The target is Signal transduction histidine kinase dimerisation/phosphoacceptor domain-containing protein.

Target sequence: MTSDNQTEQLNKLVHDARAPLNRISMNAELIKLVLENDMPKEKALDALDKIINNCQQCSESLQKITDSQ

Starting antibody Fv, with each chain numbered sequentially: VH: EVQLLESGGGLVQPGGSLRLSCAASGLTEKVRAMTWVRQAPGKGLEWVSGIDGFTGDIYYADSVKGRFTISRDNSKNTLYLQMNSLRAEDTAVYYCAKRVFDKQIVTYWGQGTLVTVSS VL: DIQMTQSPSSLSASVGDRVTITCRSSQGIDLLLAWYQQKPEKAPQSLIYAADLLVSGVPSRFSGSGSGTDFTLTISNLQPEDFATYYCQQFDADPWTFGGGTKVEIK

The two are predicted to dock like this:
């Protein structure tokens, strides 16, 4: 039987996994803007690095959900 | 073209409730954030709550968690804020703000609706 | 929460001046910063997105710079209509916090 506290803890873990997803999507949109506005490529490379790092963060957050079982 | 219109503000006693609405025209695609932002008299802007337009995730500022509930009705293109257990420090103009990603990133703001919490 | 520290809180300047407003985040936010202008009794309006890109229709005397944690908004050749309060906002992580604002007053 899932308690309100257990449901709240799961919701937080899911939220923590989704936060890196939001950053990935935002940085992907930034790369598109850099390309469309002919901005320095360093801005796109920085956004790509952020995407890669947030993929790792998402994996770590998903592991916490697995570990909470 | 893009227009946001807030409604539902008013005077309420501490502990009371209000429901704010934000009706939008023209905003059904490329909205990445649907938010409520408040401004107490003579003070700065404070982010209150939001819905991520890509993931659907809902977020709250710590000052309102457990008391406020954000929701949307996509069929009416309307964003809501249910405010319960209101306190004097919730007194503010409440703005609806939506961030749109289309060739550029622009935030559209409504005119605001005043919420006054007073005995 | 990411804290956004904006300075100065207010400044006075003459028409034609160059003014600089700073915004500092408590952690790296890459380019995920916006600037807004708010005139008295009006809603805010977008000026700059992604730290240094002007919103269409914003005069070229406005410019933004910075990445990571330190950001600036510069107004060159200050005009009477630039009398307003300016806010930065990060949109990297929830809650998407604002700076405390900078009120620009014309001498």
């Amino acid at each position: 039987m899932t308690s309100d506290n257990q449901t709240e803890q799961l919701n937080k873990l899911v939220h923590d996994a989704r936060a890196p997803l939001n950053r990935i999507s935002m940085n992907a949109e930034l790369i598109k803007l850099v390309l469309e506005n002919d901005m320095p490529k360093e801005k796109a490379l920085d956004a790509l690095d952020k995407i890669i790092n947030n993929c790792q963060q998402c994996s770590e957050s998903l592991q916490k959900i697995t570990d909470s079982q | 073209e893009v227009q946001l219109l807030e409604s539902g503000g008013g005077l309420v006693q501490p502990g009371g409730s209000l429901r704010l609405s934000c009706a939008a025209s023209g905003l059904t695609e490329k909205v990445r954030a649907m938010t409520w932002v408040r401004q107490a008299p003579g003070k700065g802007l404070e982010w209150v709550s939001g819905i991520d337009g890509f993931t659907g995730d809902i977020y709250y500022a710590d000052s309102v968690k457990g008391r406020f509930t954000i929701s949307r009705d996509n069929s009416k293109n309307t964003l809501y804020l249910q405010m319960n257990s209101l306190r004097a420090e919730d007194t503010a103009v409440y703005y609806c703000a939506k961030r749109v990603f289309d060739k550029q990133i622009v935030t559209y703001w409504g005119q605001g609706t005043l919420v006054t919490v007073s005995s | 929460d990411i804290q956004m520290t904006q300075s100065p809180s207010s400044l006075s300047a003459s028409v034609g001046d160059r003014v600089t407003i700073t915004c500092r985040s408590s952690q790296g936010i890459d380019l995920l910063l916006a600037w807004y202008q708010q005139k008295p009794e009006k809603a805010p309006q977008s000026l700059i997105y992604a730290a240094d890109l002007l919103v269409s229709g914003v005069p070229s005397r406005f410019s933004g710079s910075g990445s990571g944690t330190d950001f600036t908004l510069t107004i060159s050749n200050l005009q009477p209509e630039d009398f307003a309060t300016y806010y930065c906002q990060q949109f990297d992580a929830d809650p998407w916090t604002f700076g405390g604002g900078t009120k620009v007053e014309i001498k």

All structures and outcomes here are computed predictions, and none has been tested experimentally.

Is it correct to say that heavy-chain p.Arg32Ile with light-chain p.Asp92Glu/p.Asp94Phe outperforms the starting design? Heavy-chain Arg32 hydrogen-bonds to target Ser25 and forms a salt bridge with Glu29. Light-chain Asp92 pairs with target Arg23, while Asp94 grazes target His15.

Prediction: No, it is expected to bind far less well. The candidate has no reliable pose, so contacts cannot explain the drop. The starting design remains the parent sequence, the one on which new mutations are made.

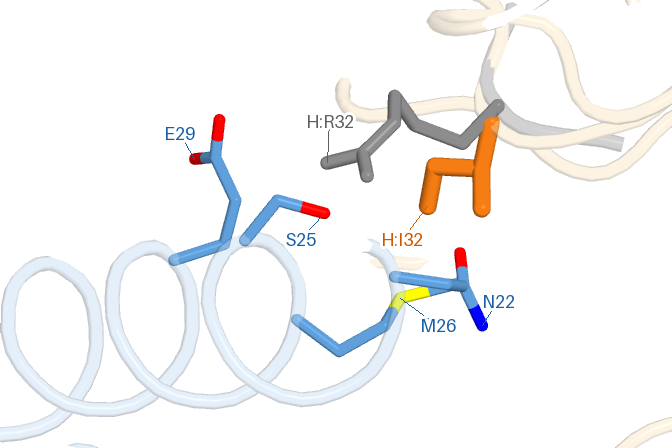
Heavy-chain p.Arg32Ile overlaid on the parent's pose, with the old side chain gray, the new one orange, and target Asn22, Ser25, Met26 and Glu29 blue. In every panel, a dashed line is a polar contact in that particular model; the text goes by what most predictions agree on, which may be fewer bonds.

After heavy-chain p.Phe101Tyr and light-chain p.Tyr49Phe/p.Leu53Ile, how well does the antibody bind? Heavy-chain Phe101 rests against target Met26 and Glu29; light-chain Tyr49 and Leu53 meet target Leu33 and Met39, respectively.

Prediction: Probably about as well as before. The pose shifts: Tyr101 loses target Met26 and Phe49 loses steady contact, but Ile53 picks up target Leu33, perhaps compensating. The parent sequence stays.

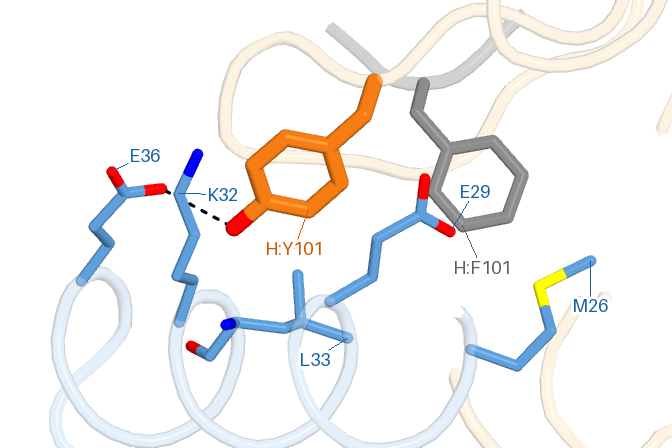
Heavy-chain p.Phe101Tyr beside target Met26, Glu29 and Leu33.

What happens to binding with heavy-chain p.Tyr59Lys and light-chain p.Ala50Asp? Tyr59 leans on target His15, and Ala50 just reaches target Leu30.

Prediction: Binding probably deteriorates, and both mutations are dropped. No dependable pose emerges, though placing a carboxylate near a hydrophobic leucine could be costly.

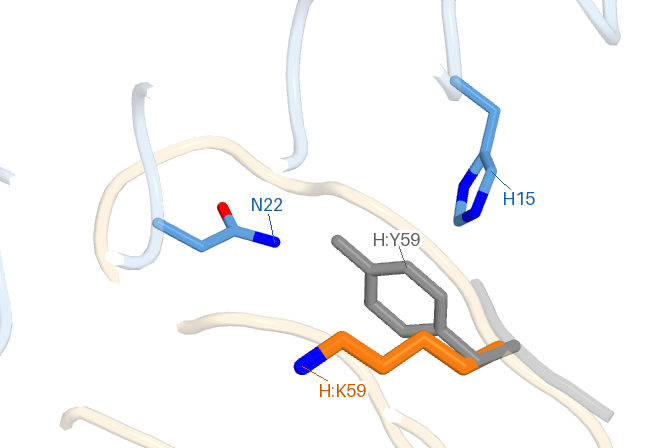
Heavy-chain p.Tyr59Lys with target His15 and Asn22.

How would you characterise the effect of heavy-chain p.Asp57Asn with light-chain p.Leu31Arg? Asp57 makes a salt bridge with target Arg18, and Leu31 lies against target Lys43.

Prediction: Neutral, with modelled binding about unaltered. Asn57 still touches target Arg18 but trades the bridge for packing and a backbone hydrogen bond at His15. Those gains may also offset Arg31 bringing positive charge near target Lys43. Neither mutation is kept.

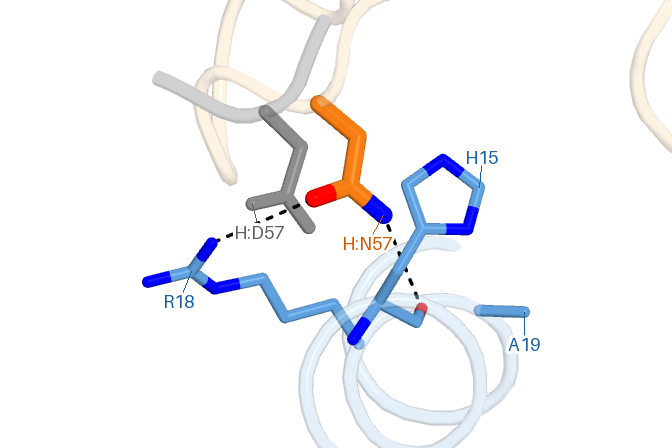
Heavy-chain p.Asp57Asn near target His15, Arg18 and Ala19.

Weaker or stronger: the candidate with heavy-chain p.Tyr59Ala and light-chain p.Gly28Gln? The tyrosine packs against target His15, while the glycine has no lasting contact.

Prediction: Probably neither, so the parent sequence stands. Ala59 only brushes target His15, as Gln28 does target Lys50. Heavy-chain Asp57 loses its salt bridge, but new hydrogen bonds from it to target His15 and from heavy-chain Thr55 to target Asn22 may make up the difference.

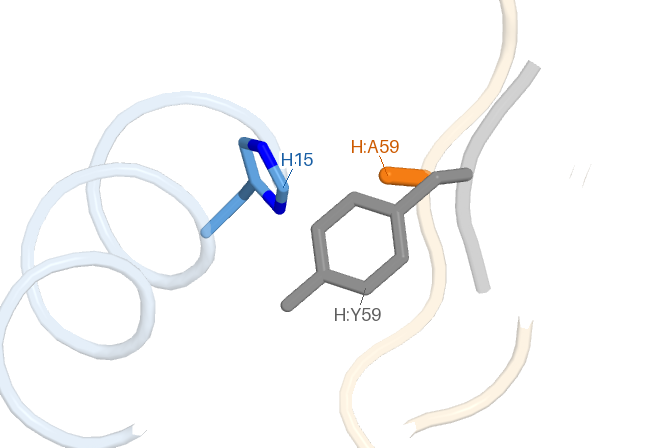
Heavy-chain p.Tyr59Ala next to target His15.

Is it correct to say that heavy-chain p.Phe101Lys with light-chain p.Asp92Trp outperforms the parent sequence? Phe101 covers target Met26 and Glu29, and Asp92 pairs with target Arg23.

Prediction: No, it is expected to underperform and is set aside. The pose is uncertain. Tryptophan cannot supply the aspartate's salt bridge, which may matter, but its effect cannot be separated from the lysine's.

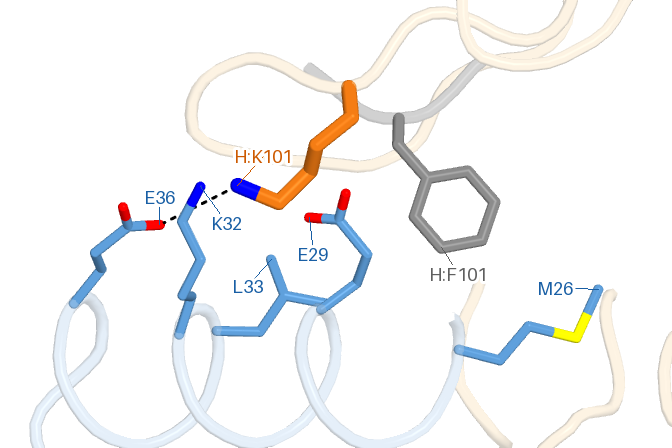
Heavy-chain p.Phe101Lys with target Met26, Glu29 and Glu36.

After light-chain p.Asp30His/p.Leu31Phe/p.Leu32Ile, how well does the antibody bind? In this CDR-L1 stretch, Asp30 skims target Asn27, Ala47 and Lys50, Leu31 meets target Lys43, and Leu32 meets target Met26.

Prediction: Probably much as before, and the mutations are not retained. His30 settles against target Asp46 and Lys50, while Phe31 and Ile32 both add contact with target Leu30. Heavy-chain Arg32 loses its bridge to target Glu29, possibly cancelling the extra packing.

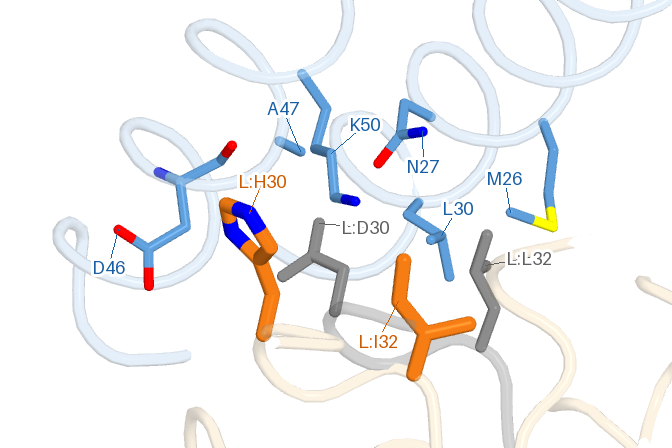
Light-chain p.Asp30His/p.Leu32Ile among target Met26, Leu30, Asp46 and Lys50.

What happens to binding when the antibody carries heavy-chain p.Asp57Glu and light-chain p.Asp30Thr? Asp57 is paired with target Arg18, whereas Asp30 has only glancing contact with target Asn27, Ala47 and Lys50.

Prediction: Binding probably improves, and this becomes the parent sequence. The longer Glu57 keeps its bridge and also hydrogen-bonds to target His15. Thr30 hydrogen-bonds to target Asn27 and packs against Lys50. Better polar pairing in both chains seems to outweigh losing the bridge from heavy-chain Arg32 to target Glu29.

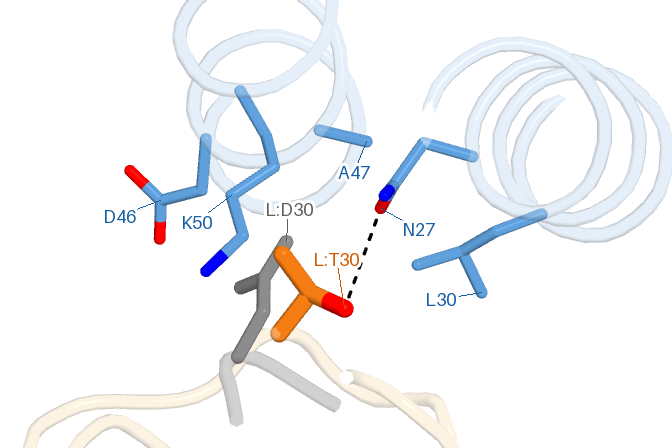
Light-chain p.Asp30Thr beside target Asn27, Ala47 and Lys50.

How would you characterise heavy-chain p.Arg32Phe/p.Ile105Tyr with light-chain p.Leu31Glu? Heavy-chain Arg32 now contacts target Ser25 and Met26, Ile105 sits on target Leu33, and light-chain Leu31 touches target Leu30 and Lys43.

Prediction: Strongly unfavourable, as computed binding suffers badly. There is no trustworthy pose, so crowding by the aromatic rings and lost leucine packing are only guesses. The candidate is discarded.

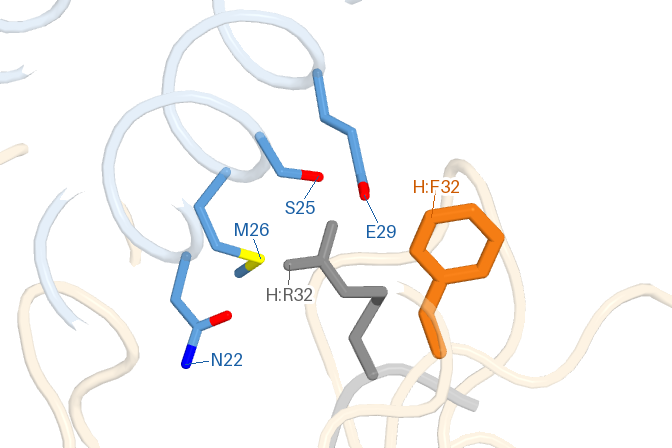
Heavy-chain p.Arg32Phe with target Ser25, Met26 and Glu29.

Weaker or stronger: the antibody with light-chain p.Asp52Glu/p.Asp92Glu/p.Asp94Phe? In the current parent sequence, these aspartates form salt bridges with target Lys43, Lys50 and Arg23, respectively.

Prediction: Probably stronger, and all three mutations carry forward. Both glutamates preserve their bridges, with Glu52 adding packing against target Met39 and Glu92 a hydrogen bond to target Asn27. Phe94 merely grazes target Asn22, and heavy-chain Arg32 regains its bridge to target Glu29. Extra reach with unchanged charge plausibly helps, though no mutation is tested alone.

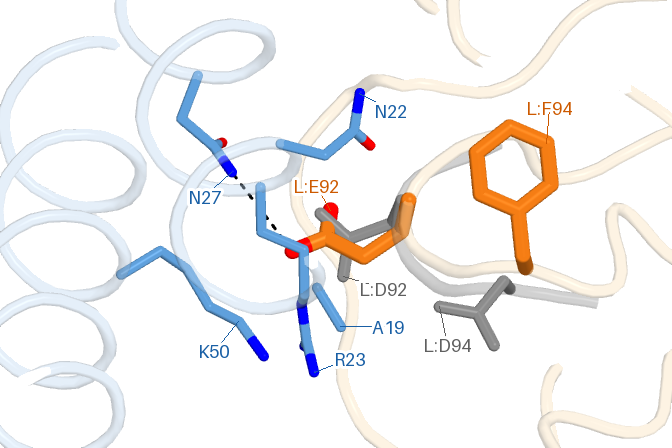
Light-chain p.Asp92Glu/p.Asp94Phe near target Asn22, Arg23, Asn27 and Lys50.

Is it correct to say that heavy-chain p.Ile58Pro/p.Phe101Arg outperforms the parent sequence? Ile58 hardly reaches target His15, while Phe101, in CDR-H3, lies across target Met26 and Glu29.

Prediction: Yes, it is expected to bind better and becomes the parent sequence. Arg101 bridges to target Glu29 and Glu36 and packs against Leu33, while Pro58 remains peripheral. Pairing with those acids may more than repay the nearby positive charge of target Lys32, although the proline could also contribute by shaping its loop.

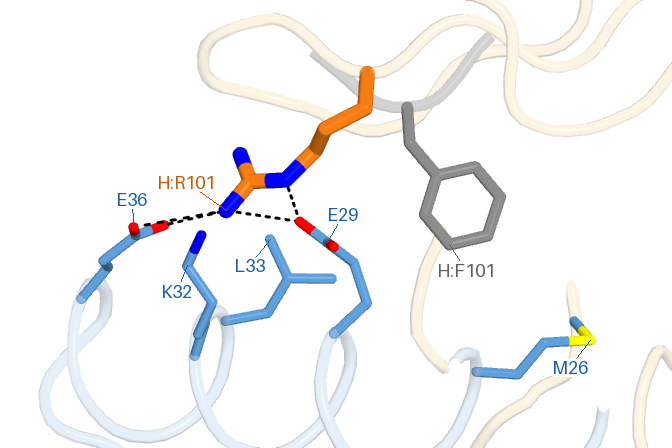
Heavy-chain p.Phe101Arg among target Glu29, Lys32, Leu33 and Glu36.

After heavy-chain p.Asp52Gly/p.Thr55Glu and light-chain p.Tyr49Ile, how well does the antibody bind? Heavy-chain Asp52 hydrogen-bonds to target Asn22, Thr55 touches target Arg18, and the light-chain framework's Tyr49 rests on target Leu33.

Prediction: Probably less well, so nothing is adopted. Gly52 and Ile49 scarcely reach the old partners, and Glu55 lies against target Arg18 and Asn22 without forming a salt bridge. The lost hydrogen bond and aromatic packing are plausible costs.

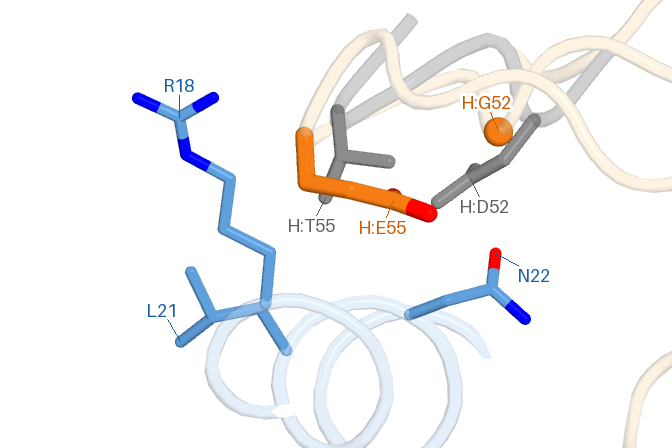
Heavy-chain p.Asp52Gly/p.Thr55Glu beside target Arg18, Leu21 and Asn22.

What happens to binding with light-chain p.Leu32Ala/p.Phe91Tyr? Both original residues press against target Met26, and Leu32 also meets target Leu30.

Prediction: Binding probably deteriorates, and the parent sequence stays. Tyr91 maintains its contact, but Ala32 is almost out of reach of both target residues. Thinner cover over this hydrophobic patch is a likely cause, though the added hydroxyl may play a part.

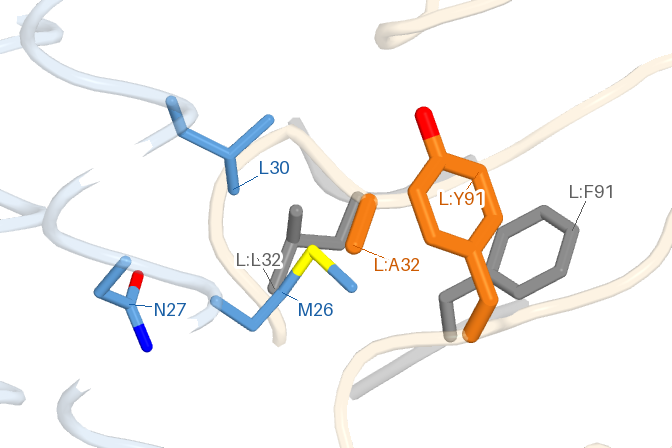
Light-chain p.Leu32Ala/p.Phe91Tyr with target Met26, Asn27 and Leu30.

How would you characterise heavy-chain p.Asp52Thr/p.Arg101Asn with light-chain p.Leu31Lys? Asp52 hydrogen-bonds to target Asn22, Arg101 pairs with target Glu29 and Glu36, and Leu31 contacts target Leu30 and Lys43.

Prediction: Very unfavourable, with a large fall in modelled binding. No clear pose is found, but asparagine cannot replace the arginine's salt bridges, and Lys31 might repel target Lys43. These mutations are left behind.

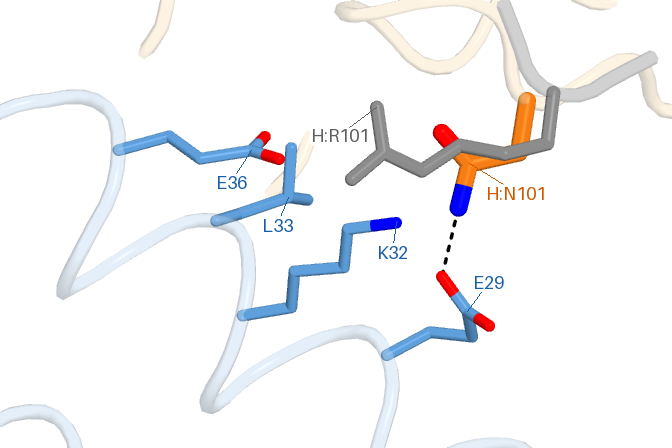
Heavy-chain p.Arg101Asn with target Glu29, Leu33 and Glu36.

Weaker or stronger: the candidate with heavy-chain p.Ile105Pro and light-chain p.Leu53Ile? Ile105 now only brushes target Leu33, and Leu53 sits against target Asn37 and Met39.

Prediction: Probably neither. Ile53 keeps the same partners. Pro105 gains packing against target Leu33 while heavy-chain Arg101 loses it, which suggests an even trade. The parent sequence is unchanged.

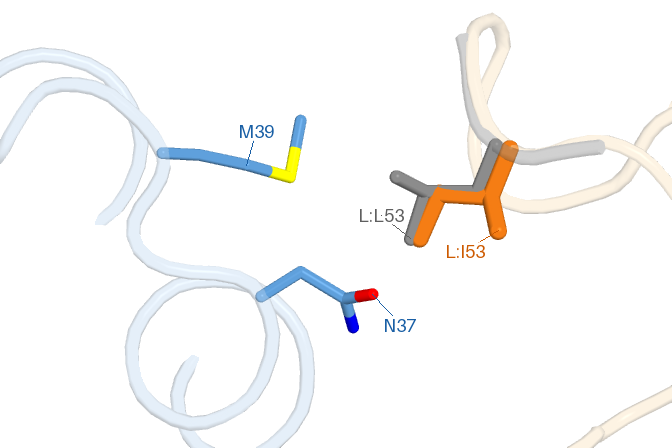
Light-chain p.Leu53Ile next to target Asn37 and Met39.

Is it correct to say that light-chain p.Thr30Asp/p.Leu53Tyr outperforms the parent sequence? Thr30 hydrogen-bonds to target Asn27 and touches Lys50, while Leu53 contacts target Asn37 and Met39.

Prediction: No, it is expected to underperform by a wide margin and is dropped. Without a settled pose the cause is unclear. Aspartate made only faint contacts here earlier, and tyrosine may be too bulky for a site that accepts leucine or isoleucine.

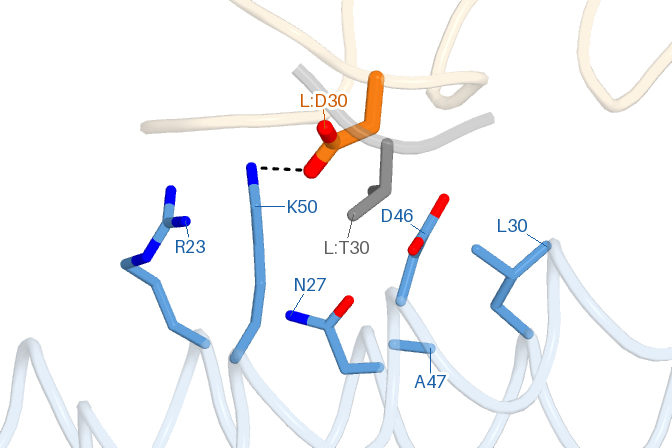
Light-chain p.Thr30Asp with target Asn27, Asp46 and Lys50.

After heavy-chain p.Arg32Ile/p.Asp52Ser and light-chain p.Val55Gln, how well does the antibody bind? Arg32 bridges to target Glu29, Asp52 hydrogen-bonds to target Asn22, and Val55 has no stable target contact.

Prediction: Probably better than before, and all three mutations are kept. Ile32 packs against target Met26, Ser52 preserves the hydrogen bond, and Gln55 stays off the interface. Heavy-chain Lys30 takes over the bridge to target Glu29. With heavy-chain Arg101 also serving that acid, Arg32 may have become dispensable.

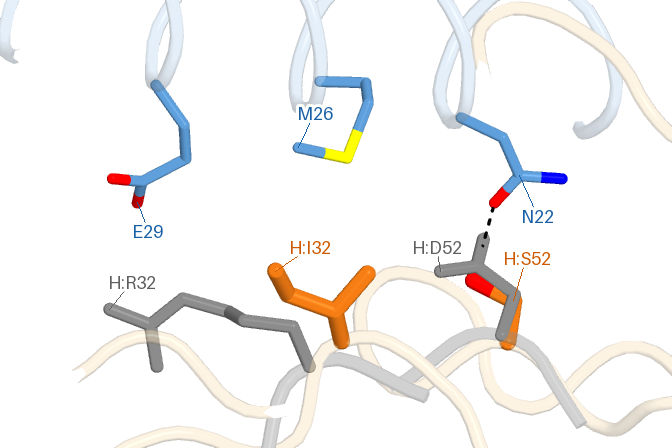
Heavy-chain p.Arg32Ile/p.Asp52Ser near target Asn22, Met26 and Glu29.

This candidate is the best overall, predicted to bind far better than the starting design: VH: EVQLLESGGGLVQPGGSLRLSCAASGLTEKVIAMTWVRQAPGKGLEWVSGISGFTGEPYYADSVKGRFTISRDNSKNTLYLQMNSLRAEDTAVYYCAKRVRDKQIVTYWGQGTLVTVSS VL: DIQMTQSPSSLSASVGDRVTITCRSSQGITLLLAWYQQKPEKAPQSLIYAAELLQSGVPSRFSGSGSGTDFTLTISNLQPEDFATYYCQQFEAFPWTFGGGTKVEIK

It carries heavy-chain p.Arg32Ile/p.Asp52Ser/p.Asp57Glu/p.Ile58Pro/p.Phe101Arg and light-chain p.Asp30Thr/p.Asp52Glu/p.Val55Gln/p.Asp92Glu/p.Asp94Phe. These include all three mutations of the first candidate, which fares so poorly, so their value appears to depend on the surrounding sequence.

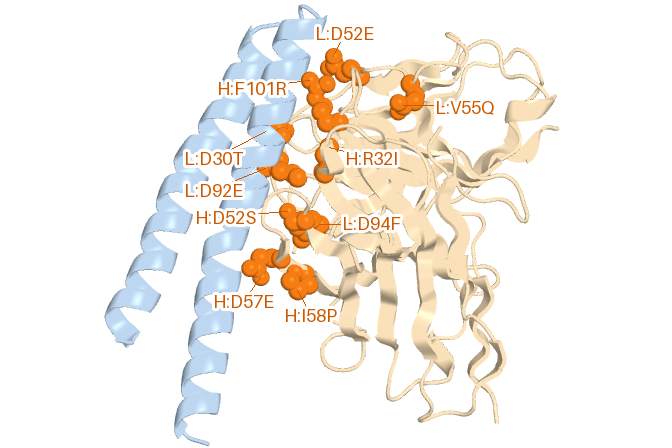
The final complex, with the target pale blue, the antibody pale orange and side chains that differ from the start as orange spheres.

For this target, the predictions favour a hydrophobic centre surrounded by complementary charges. Target Met26 and Leu30 want substantial nonpolar side chains, supplied by heavy-chain Ile32 and Phe54 and light-chain Leu31, Leu32 and Phe91. Heavy-chain Ile105 and light-chain Tyr49 and Leu53 extend that cover to target Leu33 and Met39.

Around this centre, the favoured designs place glutamates at heavy-chain 57 for target Arg18, light-chain 52 for target Lys43, and light-chain 92 for target Arg23 and Lys50. Arginine at heavy-chain 101 answers target Glu29 and Glu36. Small hydrogen-bonding residues at heavy-chain 52 and light-chain 30 suit target Asn22 and Asn27, respectively.

Because the mutations come in groups, the warnings are tentative. The predictions argue against shrinking light-chain Leu32, putting a bulky ring at light-chain 53, adding an acid near target Leu30, or removing the hydrogen bond at heavy-chain 52 or the established salt bridges at heavy-chain 101.